User: A tryptophan sits in a surface loop of my target, a bacterial DUF4352 domain-containing protein, with acidic residues beside it. What does a minibinder need to fit this site?

Target: MAADDWEVTVNSVKDGISSVGDEFMGTEAQGQFVVVDLSVKNTASAPDFFWEDNIKLGDESGNTYSADSEAGLYAAEDSILFAEEINPGNTAKGVLVFDVPADVSPDKLTFEGGLFSDPIEISLG

Starting binder: GLADAAAGRIERVEITLEREDGRWTLRALINARVRGRLRSKDLTLTFRASPAVIDELRALLPPSRQRVRRNGPEALRRFAEAVRRLRRLRRAQ

Modelled complex:
Amino acid sequence: MAADDWEVTVNSVKDGISSVGDEFMGTEAQGQFVVVDLSVKNTASAPDFFWEDNIKLGDESGNTYSADSEAGLYAAEDSILFAEEINPGNTAKGVLVFDVPADVSPDKLTFEGGLFSDPIEISLG
Amino acid sequence: GLADAAAGRIERVEITLEREDGRWTLRALINARVRGRLRSKDLTLTFRASPAVIDELRALLPPSRQRVRRNGPEALRRFAEAVRRLRRLRRAQ
Repeated sequence: MAADDWEVTVNSVKDGISSVGDEFMGTEAQGQFVVVDLSVKNTASAPDFFWEDNIKLGDESGNTYSADSEAGLYAAEDSILFAEEINPGNTAKGVLVFDVPADVSPDKLTFEGGLFSDPIEISLG
Repeated sequence: GLADAAAGRIERVEITLEREDGRWTLRALINARVRGRLRSKDLTLTFRASPAVIDELRALLPPSRQRVRRNGPEALRRFAEAVRRLRRLRRAQ
């Protein structure tokens, strides 16, 4: 149970991307990559890791998609969120990469609340 | 407080760097229990690199196939640093 201890800010969303990385270390999407640049702040009282598995990309049809963590490693410019311990009050900036069908239009991010909380949604459009 | 610092328990970190068919593969297998939920990642990066780059990566990476509870965060930090260093070294070529 992790969502209530994080403040998430979406900095940008890019879609229609066919590859991330470079010719020596990179990967190509099966459909398209949707790349979400975000910042996460630890609002708890202790250090913790942000695990992106709690975040799903949603489209207008109600479908949800999980992040491609390997593509995220190829795309990473800043922090690799799941691999960095973030102190209380600190913010880390990173990317989530989603490999989705080419006709998907990103609509929202959802991230799982606690067992007794509704998911939190962040509009992308 | 401090009880939440122990909530993210790293149960297994295995990192390998192997050569296959003229390319290099860096693999990370990570098991953790986060607030009662089991989480795992099994990630593979495939790339080309010179022997000098490989020597640098080996110096950064933790021992291969290390199963660690206490040193899990350190092993993850080394993995992240190795990935970032690999990206920087390739850009400098």

Reply: The structures here are computer models, and every effect on binding is predicted from them, not measured. At the start, binder Ile30, Ala32, Val34, Arg39 and Lys41 surround that tryptophan, target Trp51. The binder's third strand and third helix also cover a hydrophobic surface that includes target Met25, Leu73 and Tyr74.

User: What does G8S do?

Reply: Predicted affinity increases, and this becomes the baseline, the best design so far, on which the next step builds. The binder's loop glycine has no stable partner. Ser8 hydrogen-bonds with target Asp48, including through backbone, and rests against target Phe49, which probably anchors the loop.

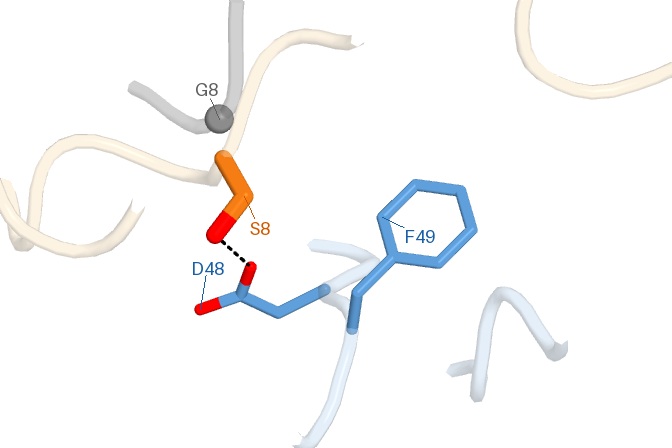
G8S near target Asp48 and Phe49, with the old side chain in gray, the new one in orange and target residues in blue. Dashes in these pictures mark polar contacts in a single prediction; the text follows the consensus of the predictions, so the two can differ.

User: And S8G/R35D/R39E/K41R?

Reply: It scores far below the baseline. The binder gives up Ser8's hydrogen bonds, Arg35's salt bridges to target Asp4, Asp5 and Asp48, and Arg39's contacts with target Trp51 and Asp53. Binder Arg41 still pairs with target Glu52 and Asp53. Acids facing an acidic surface plausibly hurt, but the mutations' shares cannot be separated.

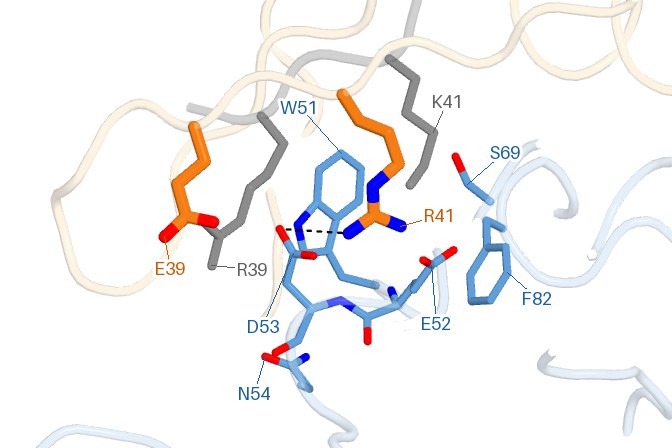
K41R and R39E with target Trp51, Glu52, Asp53 and Asn54.

User: How does L45F fare?

Reply: The calculation disfavors it. Leu45, on the binder's third strand, nestles against target Leu73 and Tyr74. Phenylalanine keeps both and reaches target Met25, so the contacts alone don't explain the result. A rigid ring may fit less comfortably.

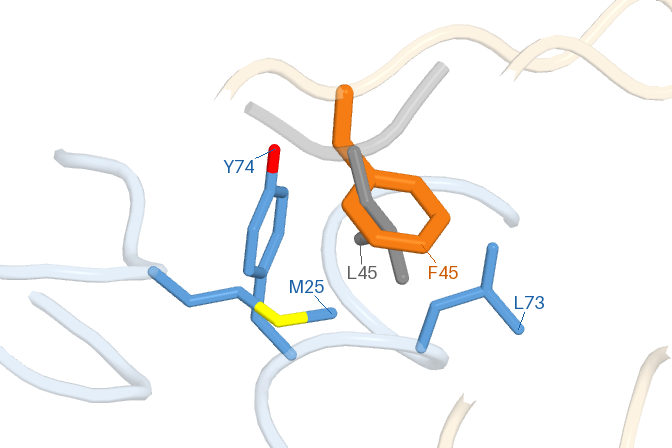
L45F with target Met25, Leu73 and Tyr74.

User: What about K41I, on the same strand?

Reply: It comes out behind in the prediction. Isoleucine preserves the lysine's packing against target Trp51 and Phe82, but loses its salt bridges to Glu52 and Asp53 and its hydrogen bond to Ser69. A wholly nonpolar group may be unwelcome beside those acids.

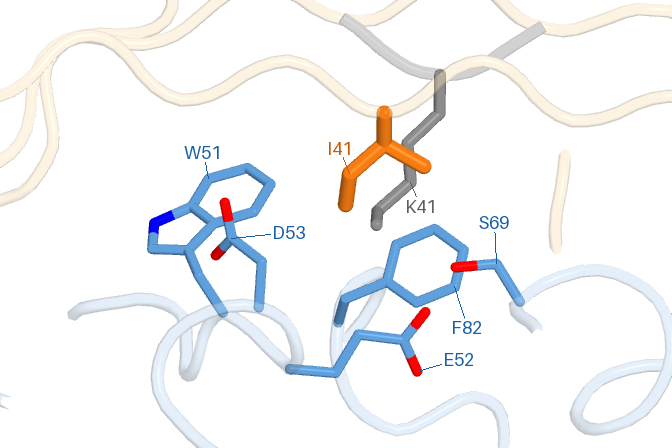
K41I with target Trp51, Glu52, Asp53, Ser69 and Phe82.

User: What happens with L45S?

Reply: Predicted affinity decreases. Serine still touches target Tyr74 but no longer Leu73, and binder Thr46 loses its backbone hydrogen bond to that tyrosine. Serine seems too small and polar for this hydrophobic patch.

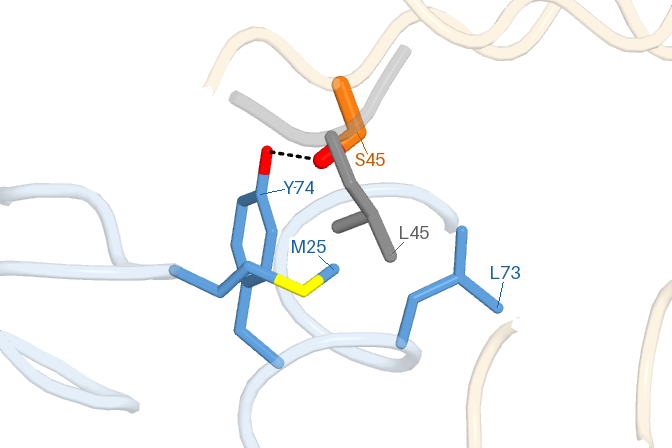
L45S with target Met25, Leu73 and Tyr74.

User: And L45Y?

Reply: It is predicted to be strongly deleterious. Like phenylalanine, tyrosine adds target Met25 to Leu73 and Tyr74, but contacts vanish elsewhere, including binder Leu76 with target Ala83 and binder Arg48 with target Phe24. Accommodating the ring and its hydroxyl may shift the binder. Leucine stays.

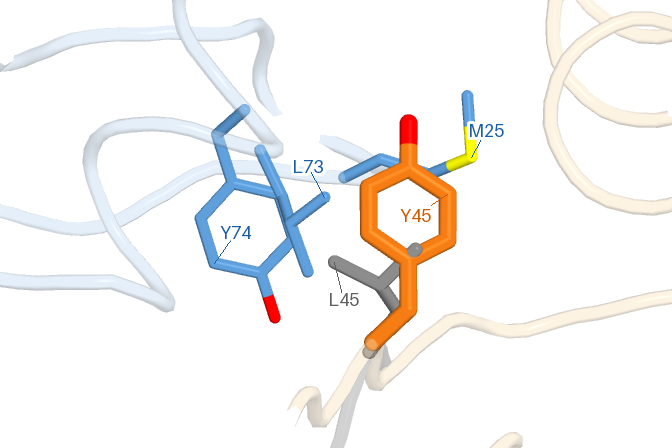
L45Y with target Met25, Leu73 and Tyr74.

User: How does K41N compare?

Reply: It scores about level with the baseline, which keeps lysine. Asparagine retains only the contact with target Trp51. Since it also lacks the salt bridges, their loss alone cannot explain the isoleucine result. Polarity may matter more here than charge.

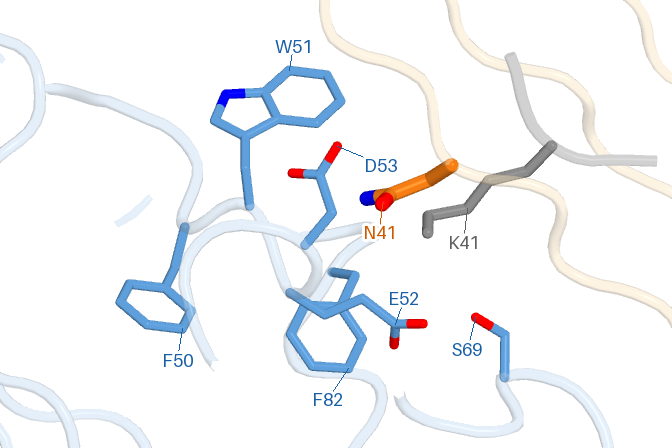
K41N with target Trp51, Glu52, Asp53, Ser69 and Phe82.

User: What does A7F do?

Reply: It scores below the baseline. The binder's loop alanine grazes target Pro47 and Asp48, whereas phenylalanine finds no lasting partner. Neighboring binder Ser8 loses its backbone hydrogen bond to Asp48, suggesting that the bulk unsettles the loop.

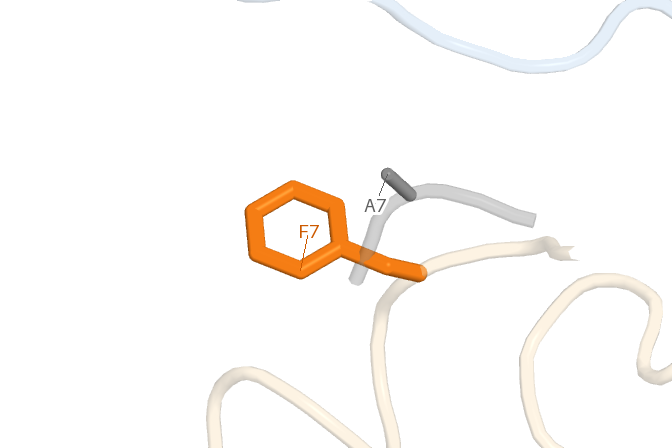
A7F, with the old binder laid onto the new pose.

User: What about R39M/L43K/R84P/L86M?

Reply: The calculation strongly disfavors this step. Binder Met39 loses the arginine's salt bridge to target Asp53 and its packing with Trp51. Binder Lys43 gives up target Glu70 and Leu73 and pairs with Glu52, which binder Lys41 releases. In the binder's third helix, Pro84 only brushes target Asp78, where arginine packs, while Met86 keeps target Met25. Proline may distort the helix, but no single mutation can be blamed.

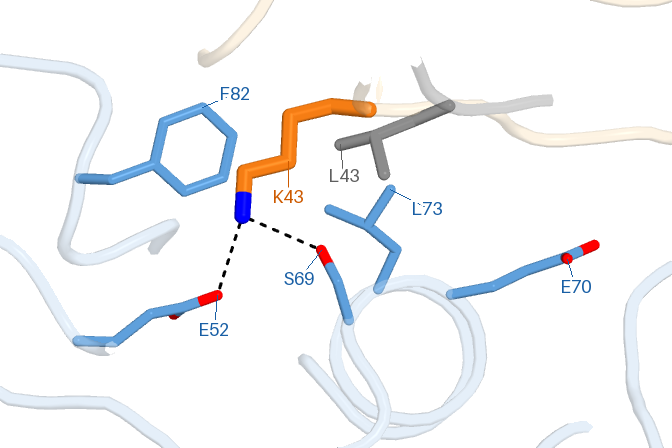
L43K with target Glu52, Ser69, Glu70, Leu73 and Phe82.

User: And L43H?

Reply: It comes out ahead in the prediction and becomes the baseline. On the binder's third strand, leucine touches target Ser69, Glu70, Leu73 and Phe82, while histidine keeps only Phe82, so its own contacts don't explain the gain. The surroundings may settle better, as binder Leu45 now reaches target Met25 and binder Phe79 reaches target Phe82.

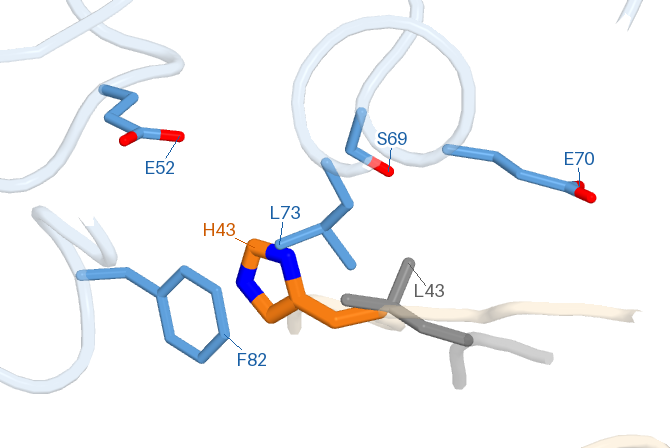
L43H with target Glu52, Ser69, Glu70, Leu73 and Phe82.

User: How does T44S/P63I/Q66D/R87N fare?

Reply: It is predicted to be beneficial, and all four mutations join the baseline. Arg87, in the binder's third helix, hydrogen-bonds to the backbone of target Leu73, Ala76 and Ser79. The shorter asparagine keeps the Leu73 bond and lies against target Met25. Binder position 44 only skims the target before and after, and loop positions 63 and 66 make no stable contact. Binder Phe79 and Val83 gain target Leu73, so the helix may sit more snugly, though the credit belongs to the set.

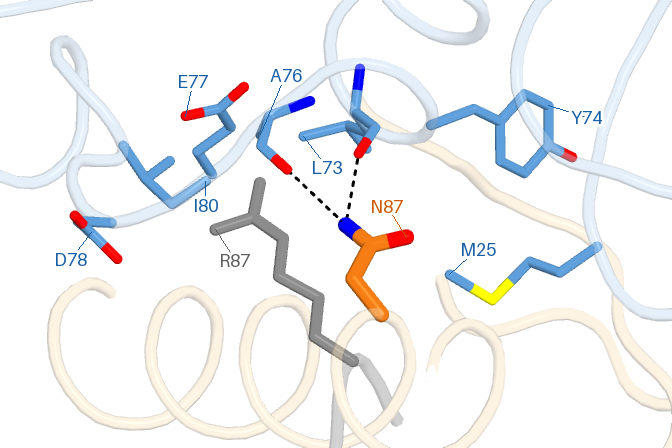
R87N with target Met25, Leu73, Tyr74, Ala76 and Glu77.

User: What happens with N31Y?

Reply: It is predicted to be neutral and is not kept. Neither side chain at this position on the binder's second strand engages the target.

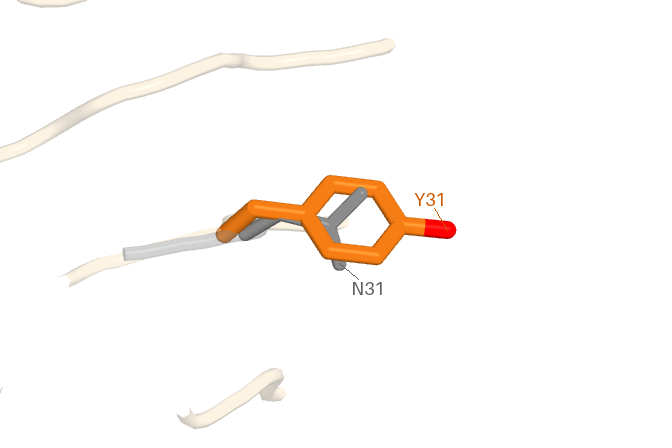
N31Y on the binder.

User: And R37M?

Reply: Predicted affinity is essentially unchanged, so the baseline stands. Arg37, on the binder's third strand, leans on target Leu115. Methionine loses that contact, which appears dispensable.

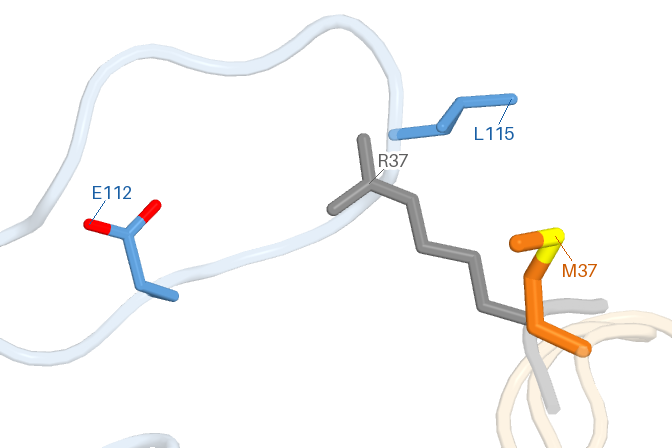
R37M with target Glu112 and Leu115.

User: What does R90Y do?

Reply: Predicted affinity decreases sharply. Arg90, in the binder's third helix, lies along target Gly21, Asp22 and Met25 and hydrogen-bonds to the backbone of Tyr74. Tyrosine contacts target Phe24 and Met25 without that bond, and binder Val83 loses target Leu73. Arginine's long reach and hydrogen-bond donors probably help it span these parts of the target.

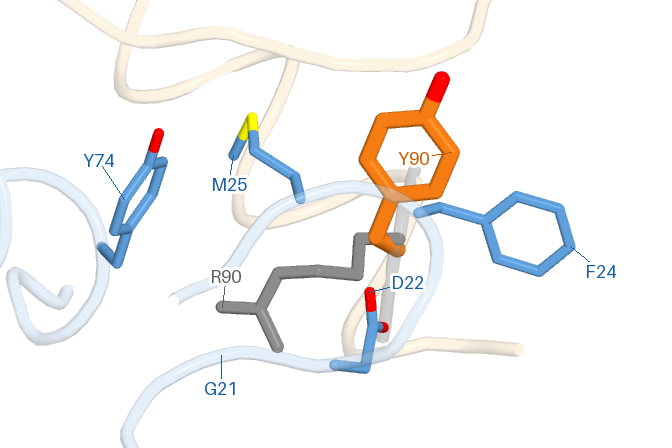
R90Y with target Gly21, Asp22, Phe24, Met25 and Tyr74.

User: What about R23F?

Reply: It comes out about even in the prediction and is not carried forward. Arg23, on the binder's second strand, only brushes target Glu23 and Phe24, and phenylalanine makes no stable contact, so there seems little to lose.

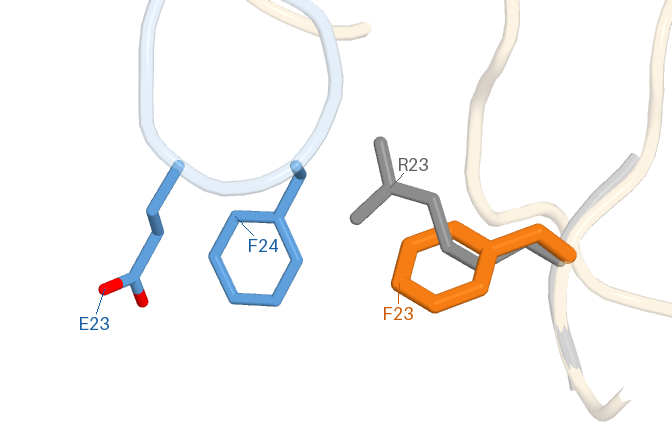
R23F with target Glu23 and Phe24.

User: How does F47I compare?

Reply: The calculation has no clear preference, and phenylalanine stays. Either side chain rests on target Met25 from the binder's third strand, suggesting that this hydrophobic contact needs no ring.

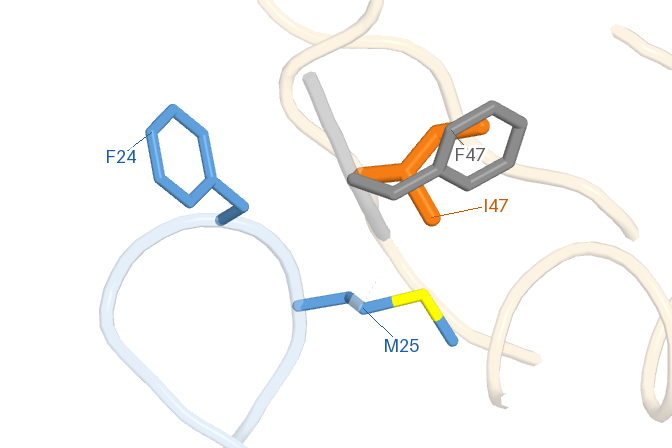
F47I with target Phe24 and Met25.

User: And R48H?

Reply: It scores about the same as the baseline and is not adopted. In this binder loop, both residues lie against target Phe24 and form a backbone-to-backbone hydrogen bond with it. That bond needs no particular side chain, which may explain the tolerance.

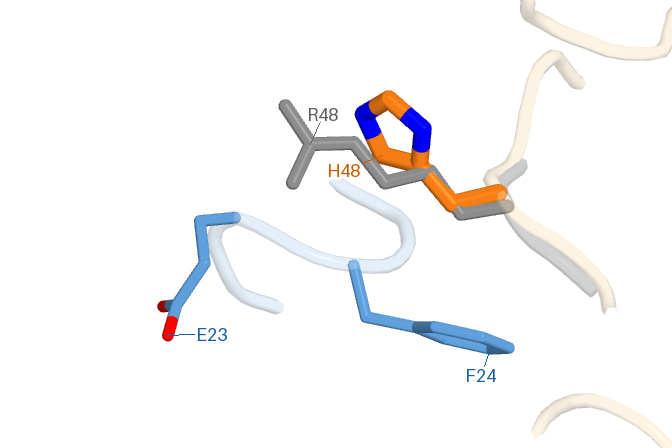
R48H with target Glu23 and Phe24.

User: Which design is best overall?

Reply: The one carrying G8S/L43H/T44S/P63I/Q66D/R87N. It scores far above the start, and its interface is predicted with confidence.

Final binder: GLADAAASRIERVEITLEREDGRWTLRALINARVRGRLRSKDHSLTFRASPAVIDELRALLPISRDRVRRNGPEALRRFAEAVRRLNRLRRAQ

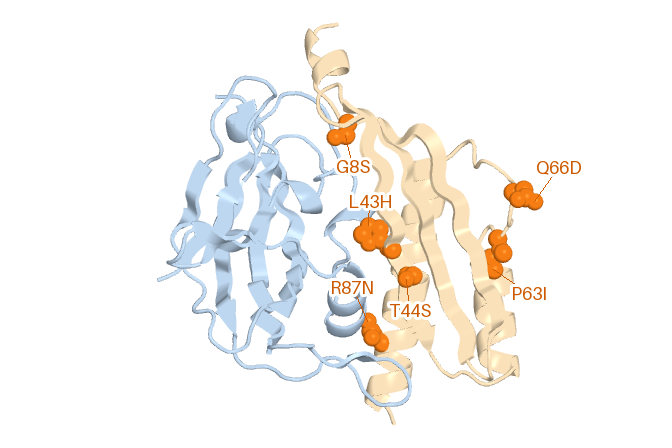
The final complex, with the target in pale blue, the binder in pale orange and side chains that differ from the start as orange spheres.

User: So what does this target want from a binder?

Reply: The predictions favor well-fitted hydrophobic packing edged with hydrogen bonds. Binder Ile30, Ala32 and Val34 cover target Trp51, while binder Leu45, Phe47, Phe79, Val83 and Leu86 cover the surface around target Met25 and Leu73. At binder position 45, leucine is preferred to serine, phenylalanine or tyrosine, whereas position 47 also accepts isoleucine.

Among the binder's polar residues, the predictions favor Ser8 beside target Asp48, His43 against target Phe82, and Arg90 reaching the backbone of target Tyr74. Binder position 41 takes lysine or asparagine, and Asn87 is supported only as part of a set. Binder positions 23, 31, 37 and 48 tolerate the substitutions tried.

The calculations argue against a bulky ring at binder position 7, isoleucine at 41 and especially tyrosine at 45 or 90. Acids at 35 and 39 and proline in the third helix also look risky, though that evidence comes only from combined mutations.